Mutations in a minibinder designed against Staphylococcus TsaE

The target was the tRNA threonylcarbamoyladenosine biosynthesis protein TsaE from Staphylococcus.

Target sequence: MIRINNLHEMDTFAAKLVSTLVTGDLILLNGDLGAGKTTLAQFIGKHLGVKRHINSPTFNIIKSYQGSKLKMHHMDCYRLEGMEEDLGFDEYFDDDGISIVEWSQFIQDLLPEEHLTIDIHIINEQERELSLNAQGKHYEAIKEAIENEYFID

Starting binder sequence: SERERRRIRLMLFATKYYNAIDDEEEQDAFDKFLEENFDEIEEILEEAEEIADKEGMSEEELQELFFKRLDEKLANQ

Predicted complex (target, then binder):
Amino acid sequence: MIRINNLHEMDTFAAKLVSTLVTGDLILLNGDLGAGKTTLAQFIGKHLGVKRHINSPTFNIIKSYQGSKLKMHHMDCYRLEGMEEDLGFDEYFDDDGISIVEWSQFIQDLLPEEHLTIDIHIINEQERELSLNAQGKHYEAIKEAIENEYFID
Amino acid sequence: SERERRRIRLMLFATKYYNAIDDEEEQDAFDKFLEENFDEIEEILEEAEEIADKEGMSEEELQELFFKRLDEKLANQ
């Protein structure tokens, strides 16, 4: 569990995460409404070098952004509950850049098996706790690298 | 439902259209246009779907037809 006491610490976490990412990486953001999924996505985009304002998609499920380091595909699957068809998400997962997915449970069957999940737990208005869950050896290495930054003594 | 399926297809086609736009200001303008005109755009897709069914079009051919009609709608703004 990584403790985040304020937005500055969330920004710092995003910087550390981005330093571990390479093209093709998939990050799932979990948390209740208001947990800070979109805020974390915005900080990740900032550290990827995206200059443009990052908003959750509304009617276009995915917004792609060009950063100075990598592209970012920001996906919000909230409106996709009940989807039964292959909708071409692999085009974005296989594309250059990284994929950040909010509400991924609504496309669970379409997700690549290997990914990093970040669970954002609300402690109070300003504080969060982050849990990292890795699926696949590549993402286990990312998790270990990040946790070593927070738990080195 | 058939309307829910059409709305999901619309969202995916709109995603592809949006991400194909090179200019960021034009992307923002399209995003706003989509939000303000969703029902009309949904109707454009419905009409394209009827043609696609009659002519046996693939999903790709339907998408191309829809994009062409969307281009025409935007050009008349």

All structures and effects described here are predictions from a structural model and have not been verified by experiment.

1. The first variant combined R5Q and L12Y in binder helix 1, where R5 had grazed target E85 and L12 had packed against target I61 and L87. The pair was predicted to improve binding and became the parent sequence. Q5 lay against target E84 and hydrogen-bonded to the backbone of G82 and E84, while Y12 kept the L87 contact and bonded to its backbone. Either mutation may have helped anchor the helix to this target loop.

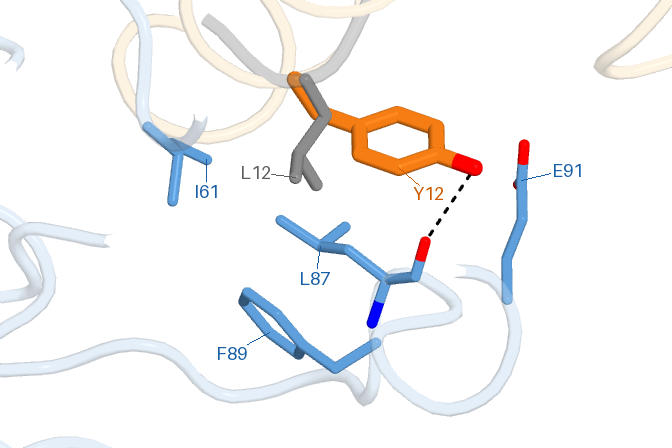
L12Y beside target I61, L87, F89 and E91, with the old side chain in gray, the new one in orange and target residues in blue. The close-ups each come from a single predicted structure, whose polar contacts are dashed; the description keeps to bonds found in a majority of the models.

2. T15V (helix 1) and L34F (helix 2) were tested together. Binder T15 had hydrogen-bonded to the backbone of target I61 and packed against I62, and L34 had rested on target F59. Predicted affinity decreased, and the model found no reliable binding pose. Valine lacks the hydroxyl needed for the backbone bond, although crowding by the larger F34 could also have been responsible.

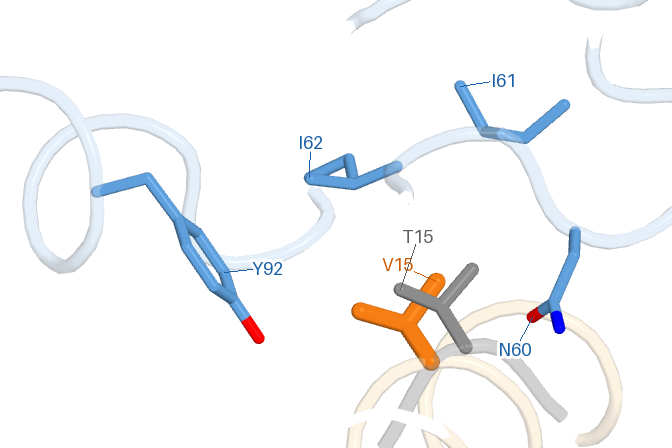
T15V with target N60, I61, I62 and Y92.

3. K16R replaced a helix 1 lysine that formed a salt bridge with target E91. Predicted affinity was essentially unchanged, and the parent sequence was retained. R16 made the same salt bridge, suggesting that either positive side chain could serve.

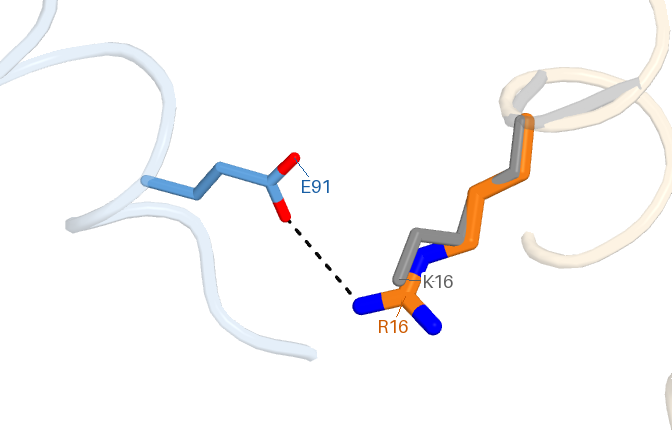
K16R with target E91.

4. Y12H and N19D altered helix 1, where Y12 had bound target L87 and N19 had hydrogen-bonded to the backbone of target I62 and S64. The variant was predicted to destabilize the complex. It could not be placed with confidence on the target. Histidine offers less hydrophobic surface than tyrosine, and aspartate cannot donate a hydrogen bond to a backbone carbonyl, so both mutations were plausible causes.

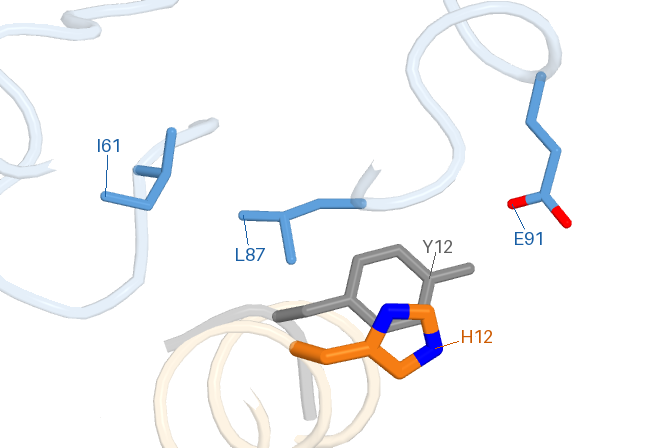
Y12H with target I61, L87 and E91.

5. Y12I was paired with E24R in helix 2. In the parent sequence, Y12 had packed against target L87 and bonded to its backbone, and E24 had lain against target R52. These mutations were predicted to impair binding. I12 touched target I61 and L87 but made no hydrogen bond, and binder M11 lost contact with target F59. R24 remained against R52, where the like charges may have added a penalty.

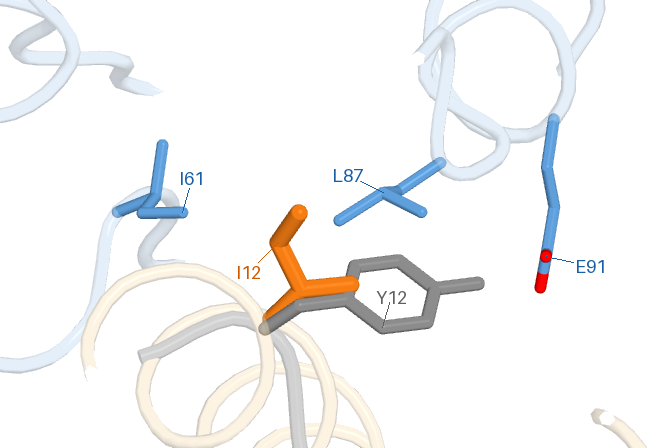
Y12I with target I61, L87 and E91.

6. The mutations Y18R (helix 1) and E35G (helix 2) removed a tyrosine that hydrogen-bonded to target R52 and packed against N60 and K63, and a glutamate that touched target F59. Predicted affinity decreased sharply, leaving no dependable pose. R18 would have brought positive charge close to target R52 and K63, while glycine may have weakened helix 2.

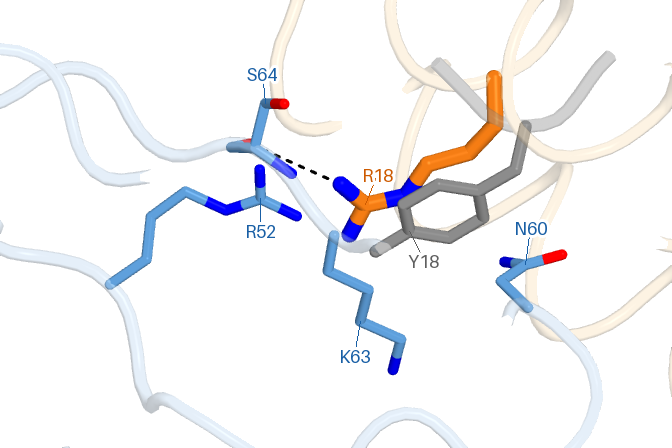
Y18R with target R52, N60, K63 and S64.

7. M11Q and Y12I changed adjacent helix 1 residues. M11 had packed against target F59, I61 and R79, and Y12 had bound target L87. The result was a decrease in predicted affinity. Q11 retained only F59, I12 packed against L87 without a hydrogen bond, and binder Q5 left the target loop. New contacts from binder L10 and A14 to target F59 apparently did not make up for the smaller or more polar side chains.

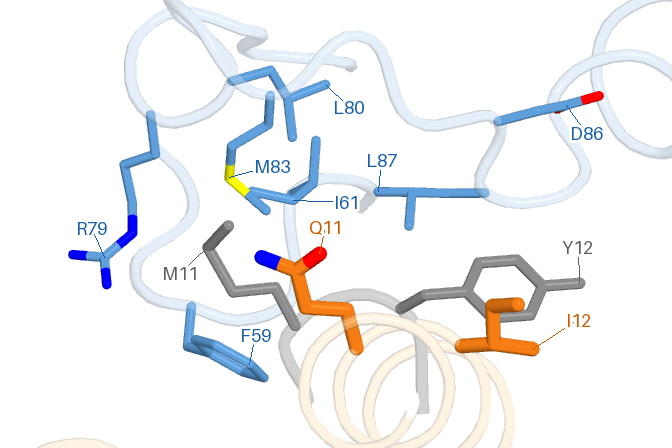
M11Q and Y12I with target F59, I61, R79, L80, M83, D86 and L87.

8. Y12Q and E24D replaced the binder residues lying against target L87 and R52, respectively. Together they were predicted to destabilize the complex, even though D24 gained a salt bridge with R52. Q12 still touched L87, but its backbone hydrogen bond was gone, as were the contacts of binder Q5. Every replacement of Y12 by a smaller residue had so far accompanied a loss, suggesting a preference for a large ring, although none had been tested alone.

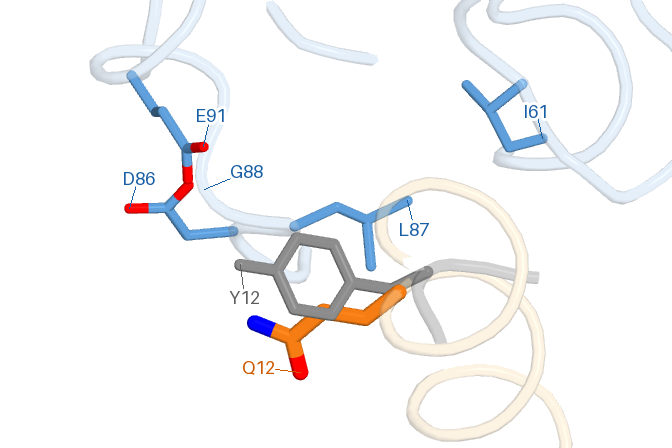
Y12Q with target I61, D86, L87, G88 and E91.

9. Y18W enlarged the helix 1 residue that hydrogen-bonded to target R52 and packed against N60 and K63. This single mutation was predicted to improve binding and was carried into the parent sequence. W18 packed against target R52, K63 and Y65, and binder A14 met target N60. The broader ring probably covered the target strand better, outweighing the loss of the R52 hydrogen bond and of binder Q5's contacts.

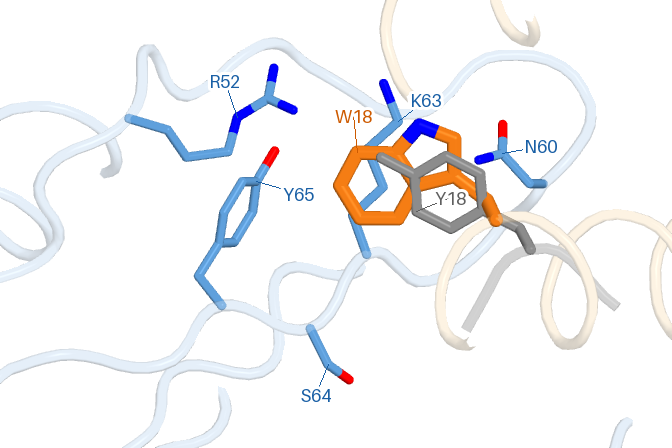
Y18W with target R52, N60, K63, S64 and Y65.

10. Y12W was combined with Q27N in helix 2. In the current parent sequence, Y12 only packed against target L87, and Q27 hydrogen-bonded to target R52. Predicted affinity increased greatly, and both mutations were kept. W12 packed against target I61, I62, L87, G88, F89 and Y92 and hydrogen-bonded to the L87 backbone. N27 preserved the R52 bond and binder Q5 regained its loop contacts, although binder D28 lost its salt bridge with R52. Filling a hydrophobic pocket with tryptophan was the likeliest source of the gain, but this mutation was not isolated.

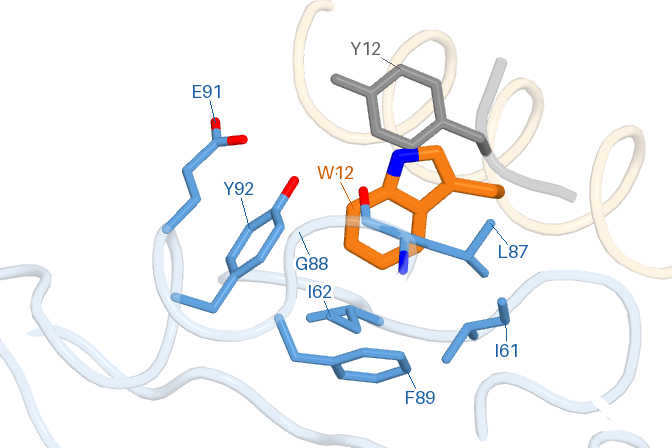
Y12W with target I61, I62, L87, G88, F89, E91 and Y92.

11. N19Q and E24D lengthened one binder side chain and shortened another. N19 had bonded to the backbone of target I62 and S64, while E24 had touched target R52 and bonded to the H53 backbone. The variant was predicted to impair binding. Q19 bonded only to S64, binder W18 lost target Y65, and D24 exchanged the H53 bond for a salt bridge with R52. Side-chain length may have mattered more here than added charge pairing.

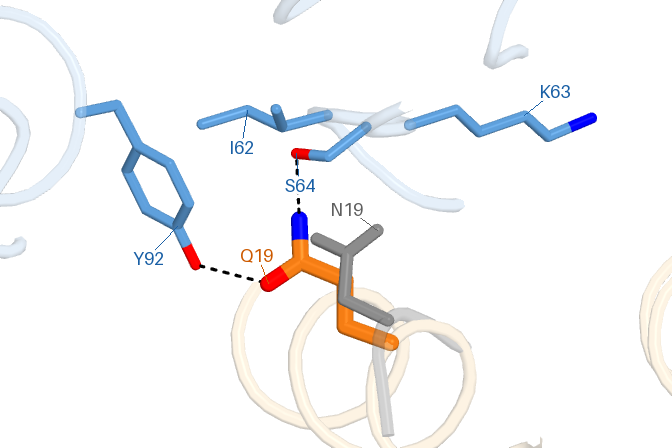
N19Q with target I62, K63, S64 and Y92.

12. M11K and K16W affected helix 1, where M11 had contacted target F59, I61 and R79 and K16 had paired with target E91. The model predicted a strongly destabilized complex. The binder shifted, K11 touched only I61, and W16 found no stable partner. Binder W12 also lost target Y92 and its bond to L87. Placing a charge in a largely hydrophobic site and removing the salt bridge probably both contributed.

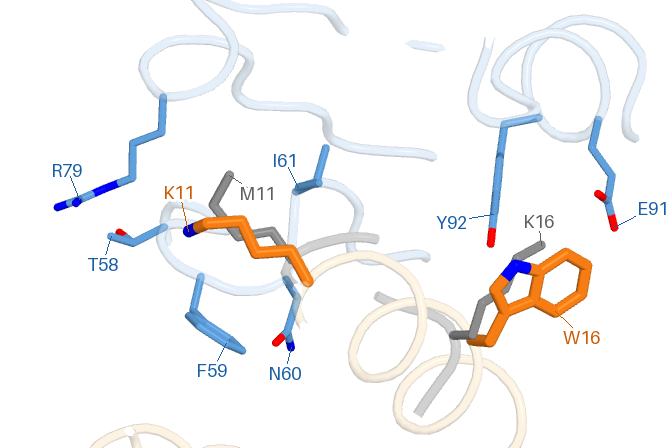
M11K and K16W with target T58, F59, N60, I61, R79, E91 and Y92.

13. I8G (helix 1) and E35D (helix 2) trimmed residues that packed against target L80, M83 and L87 and against target F59, respectively. Predicted affinity decreased. G8 made only marginal contact with M83 and L87, D35 merely brushed target T58, and binder Q5 detached from the loop. Glycine likely left the hydrophobic patch uncovered and may also have loosened the helix.

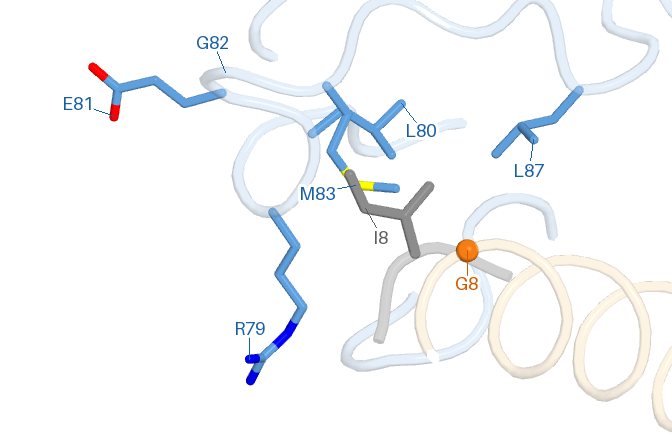
I8G with target R79, L80, E81, G82, M83 and L87.

14. E24L and D31I substituted hydrophobic residues in helix 2. E24 had contacted target R52 and the H53 backbone, and D31 had formed a salt bridge with target K63. Binding was predicted to be severely impaired, and no credible pose emerged. Neither new side chain could accept hydrogen bonds or balance the positive charge of this target surface, which may explain the loss.

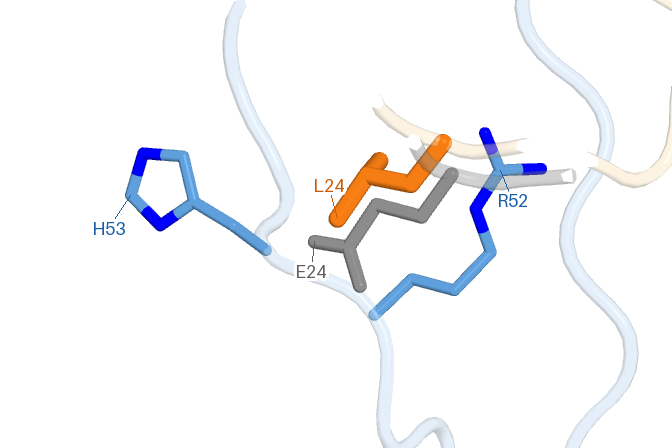
E24L with target R52 and H53.

15. W12Y and N27Y placed tyrosine at two binder positions. W12 had filled the target pocket between I61 and Y92, and N27 had hydrogen-bonded to target R52. A large decrease in predicted affinity followed, with the binder's position left uncertain. Y12 had supported a defined pose in earlier parent sequences, so reduced pocket filling was probably not the whole cause, and the bulky Y27 may have crowded R52.

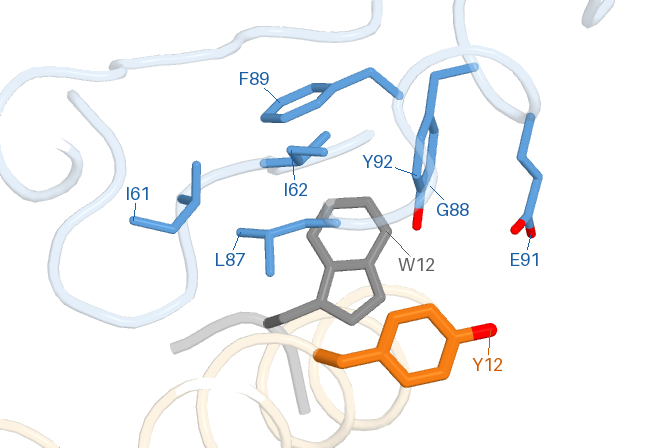
W12Y with target I61, I62, L87, G88, F89, E91 and Y92.

16. M11I and D31N changed the methionine lying on target F59, I61 and R79 and the aspartate paired with target K63. The pair was predicted to destabilize the complex greatly, and no pose was well supported. Branched isoleucine may have fitted less well than flexible methionine, and asparagine removed the charge needed for the salt bridge. Their effects could not be separated.

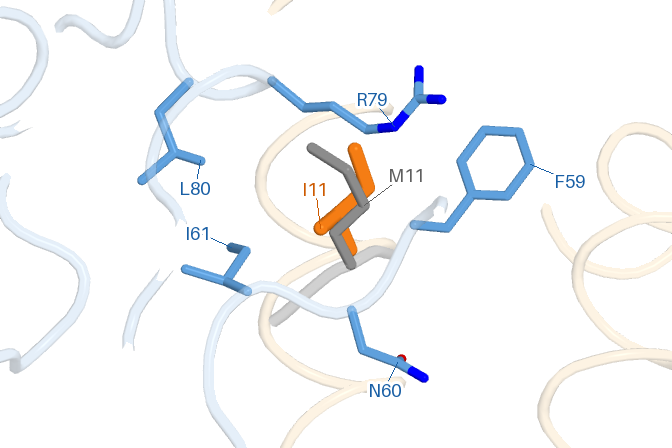
M11I with target F59, N60, I61, R79 and L80.

17. L34K replaced a helix 2 leucine that packed against target F59. On its own, this mutation was predicted to impair binding severely. The model gave no trustworthy arrangement of the complex, probably because a charged side chain was poorly suited to the hydrophobic cluster around F59.

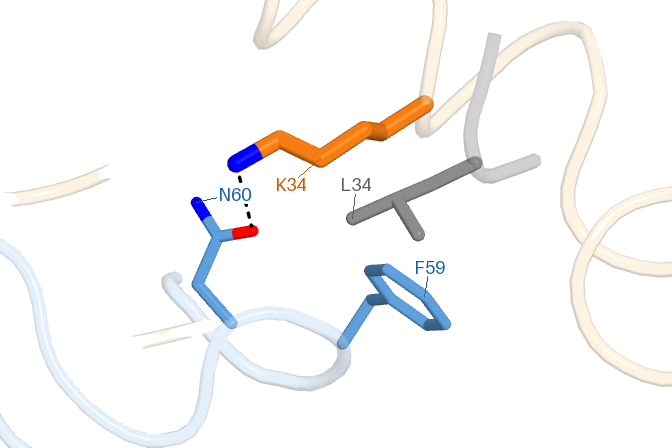
L34K with target F59 and N60.

The best design was variant 10, which carried R5Q, L12W, Y18W and Q27N relative to the start. Its interface was modelled with confidence, and its predicted affinity was far higher than that of the starting binder.

Final binder sequence: SEREQRRIRLMWFATKYWNAIDDEEENDAFDKFLEENFDEIEEILEEAEEIADKEGMSEEELQELFFKRLDEKLANQ

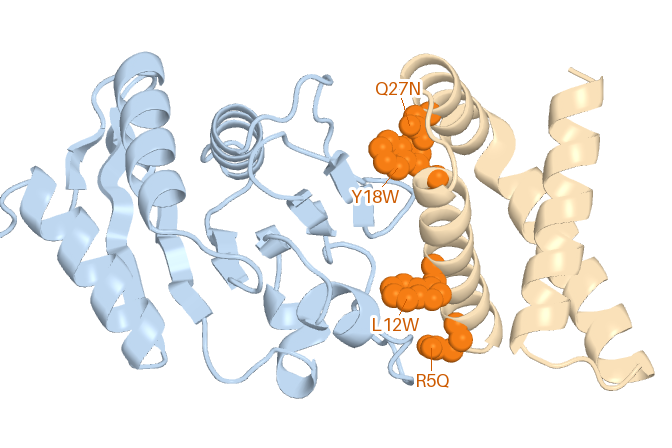
The final complex, with the target in pale blue, the binder in pale orange and side chains that differ from the start as orange spheres.

Overall, the predictions favored large aromatic residues on binder helix 1: tryptophan at position 12 in the pocket formed by target I61, I62, L87, G88, F89 and Y92, and tryptophan at 18 against target K63 and Y65. They also favored keeping binder I8 on target L80, M83 and L87, M11 on target F59, I61 and R79, and L34 on F59, alongside binder E35 and F38.

The favored polar contacts ran from binder T15 and N19 to the target backbone at I61, I62 and S64, and from lysine or arginine at binder position 16 to target E91. On helix 2, E24, N27 and D31 complemented target R52, H53 and K63. Binder Q5 bonded to the backbone of target G82 and E84, although variant 9 was predicted to improve binding without these contacts.

The predictions disfavored lysine at binder position 34, smaller residues at 8 and 12, replacement of M11, positive charge facing target R52, and removal of the acids at 24 and 31. Apart from Y18W, K16R and L34K, mutations were tested in pairs, so most of these preferences remained inferences.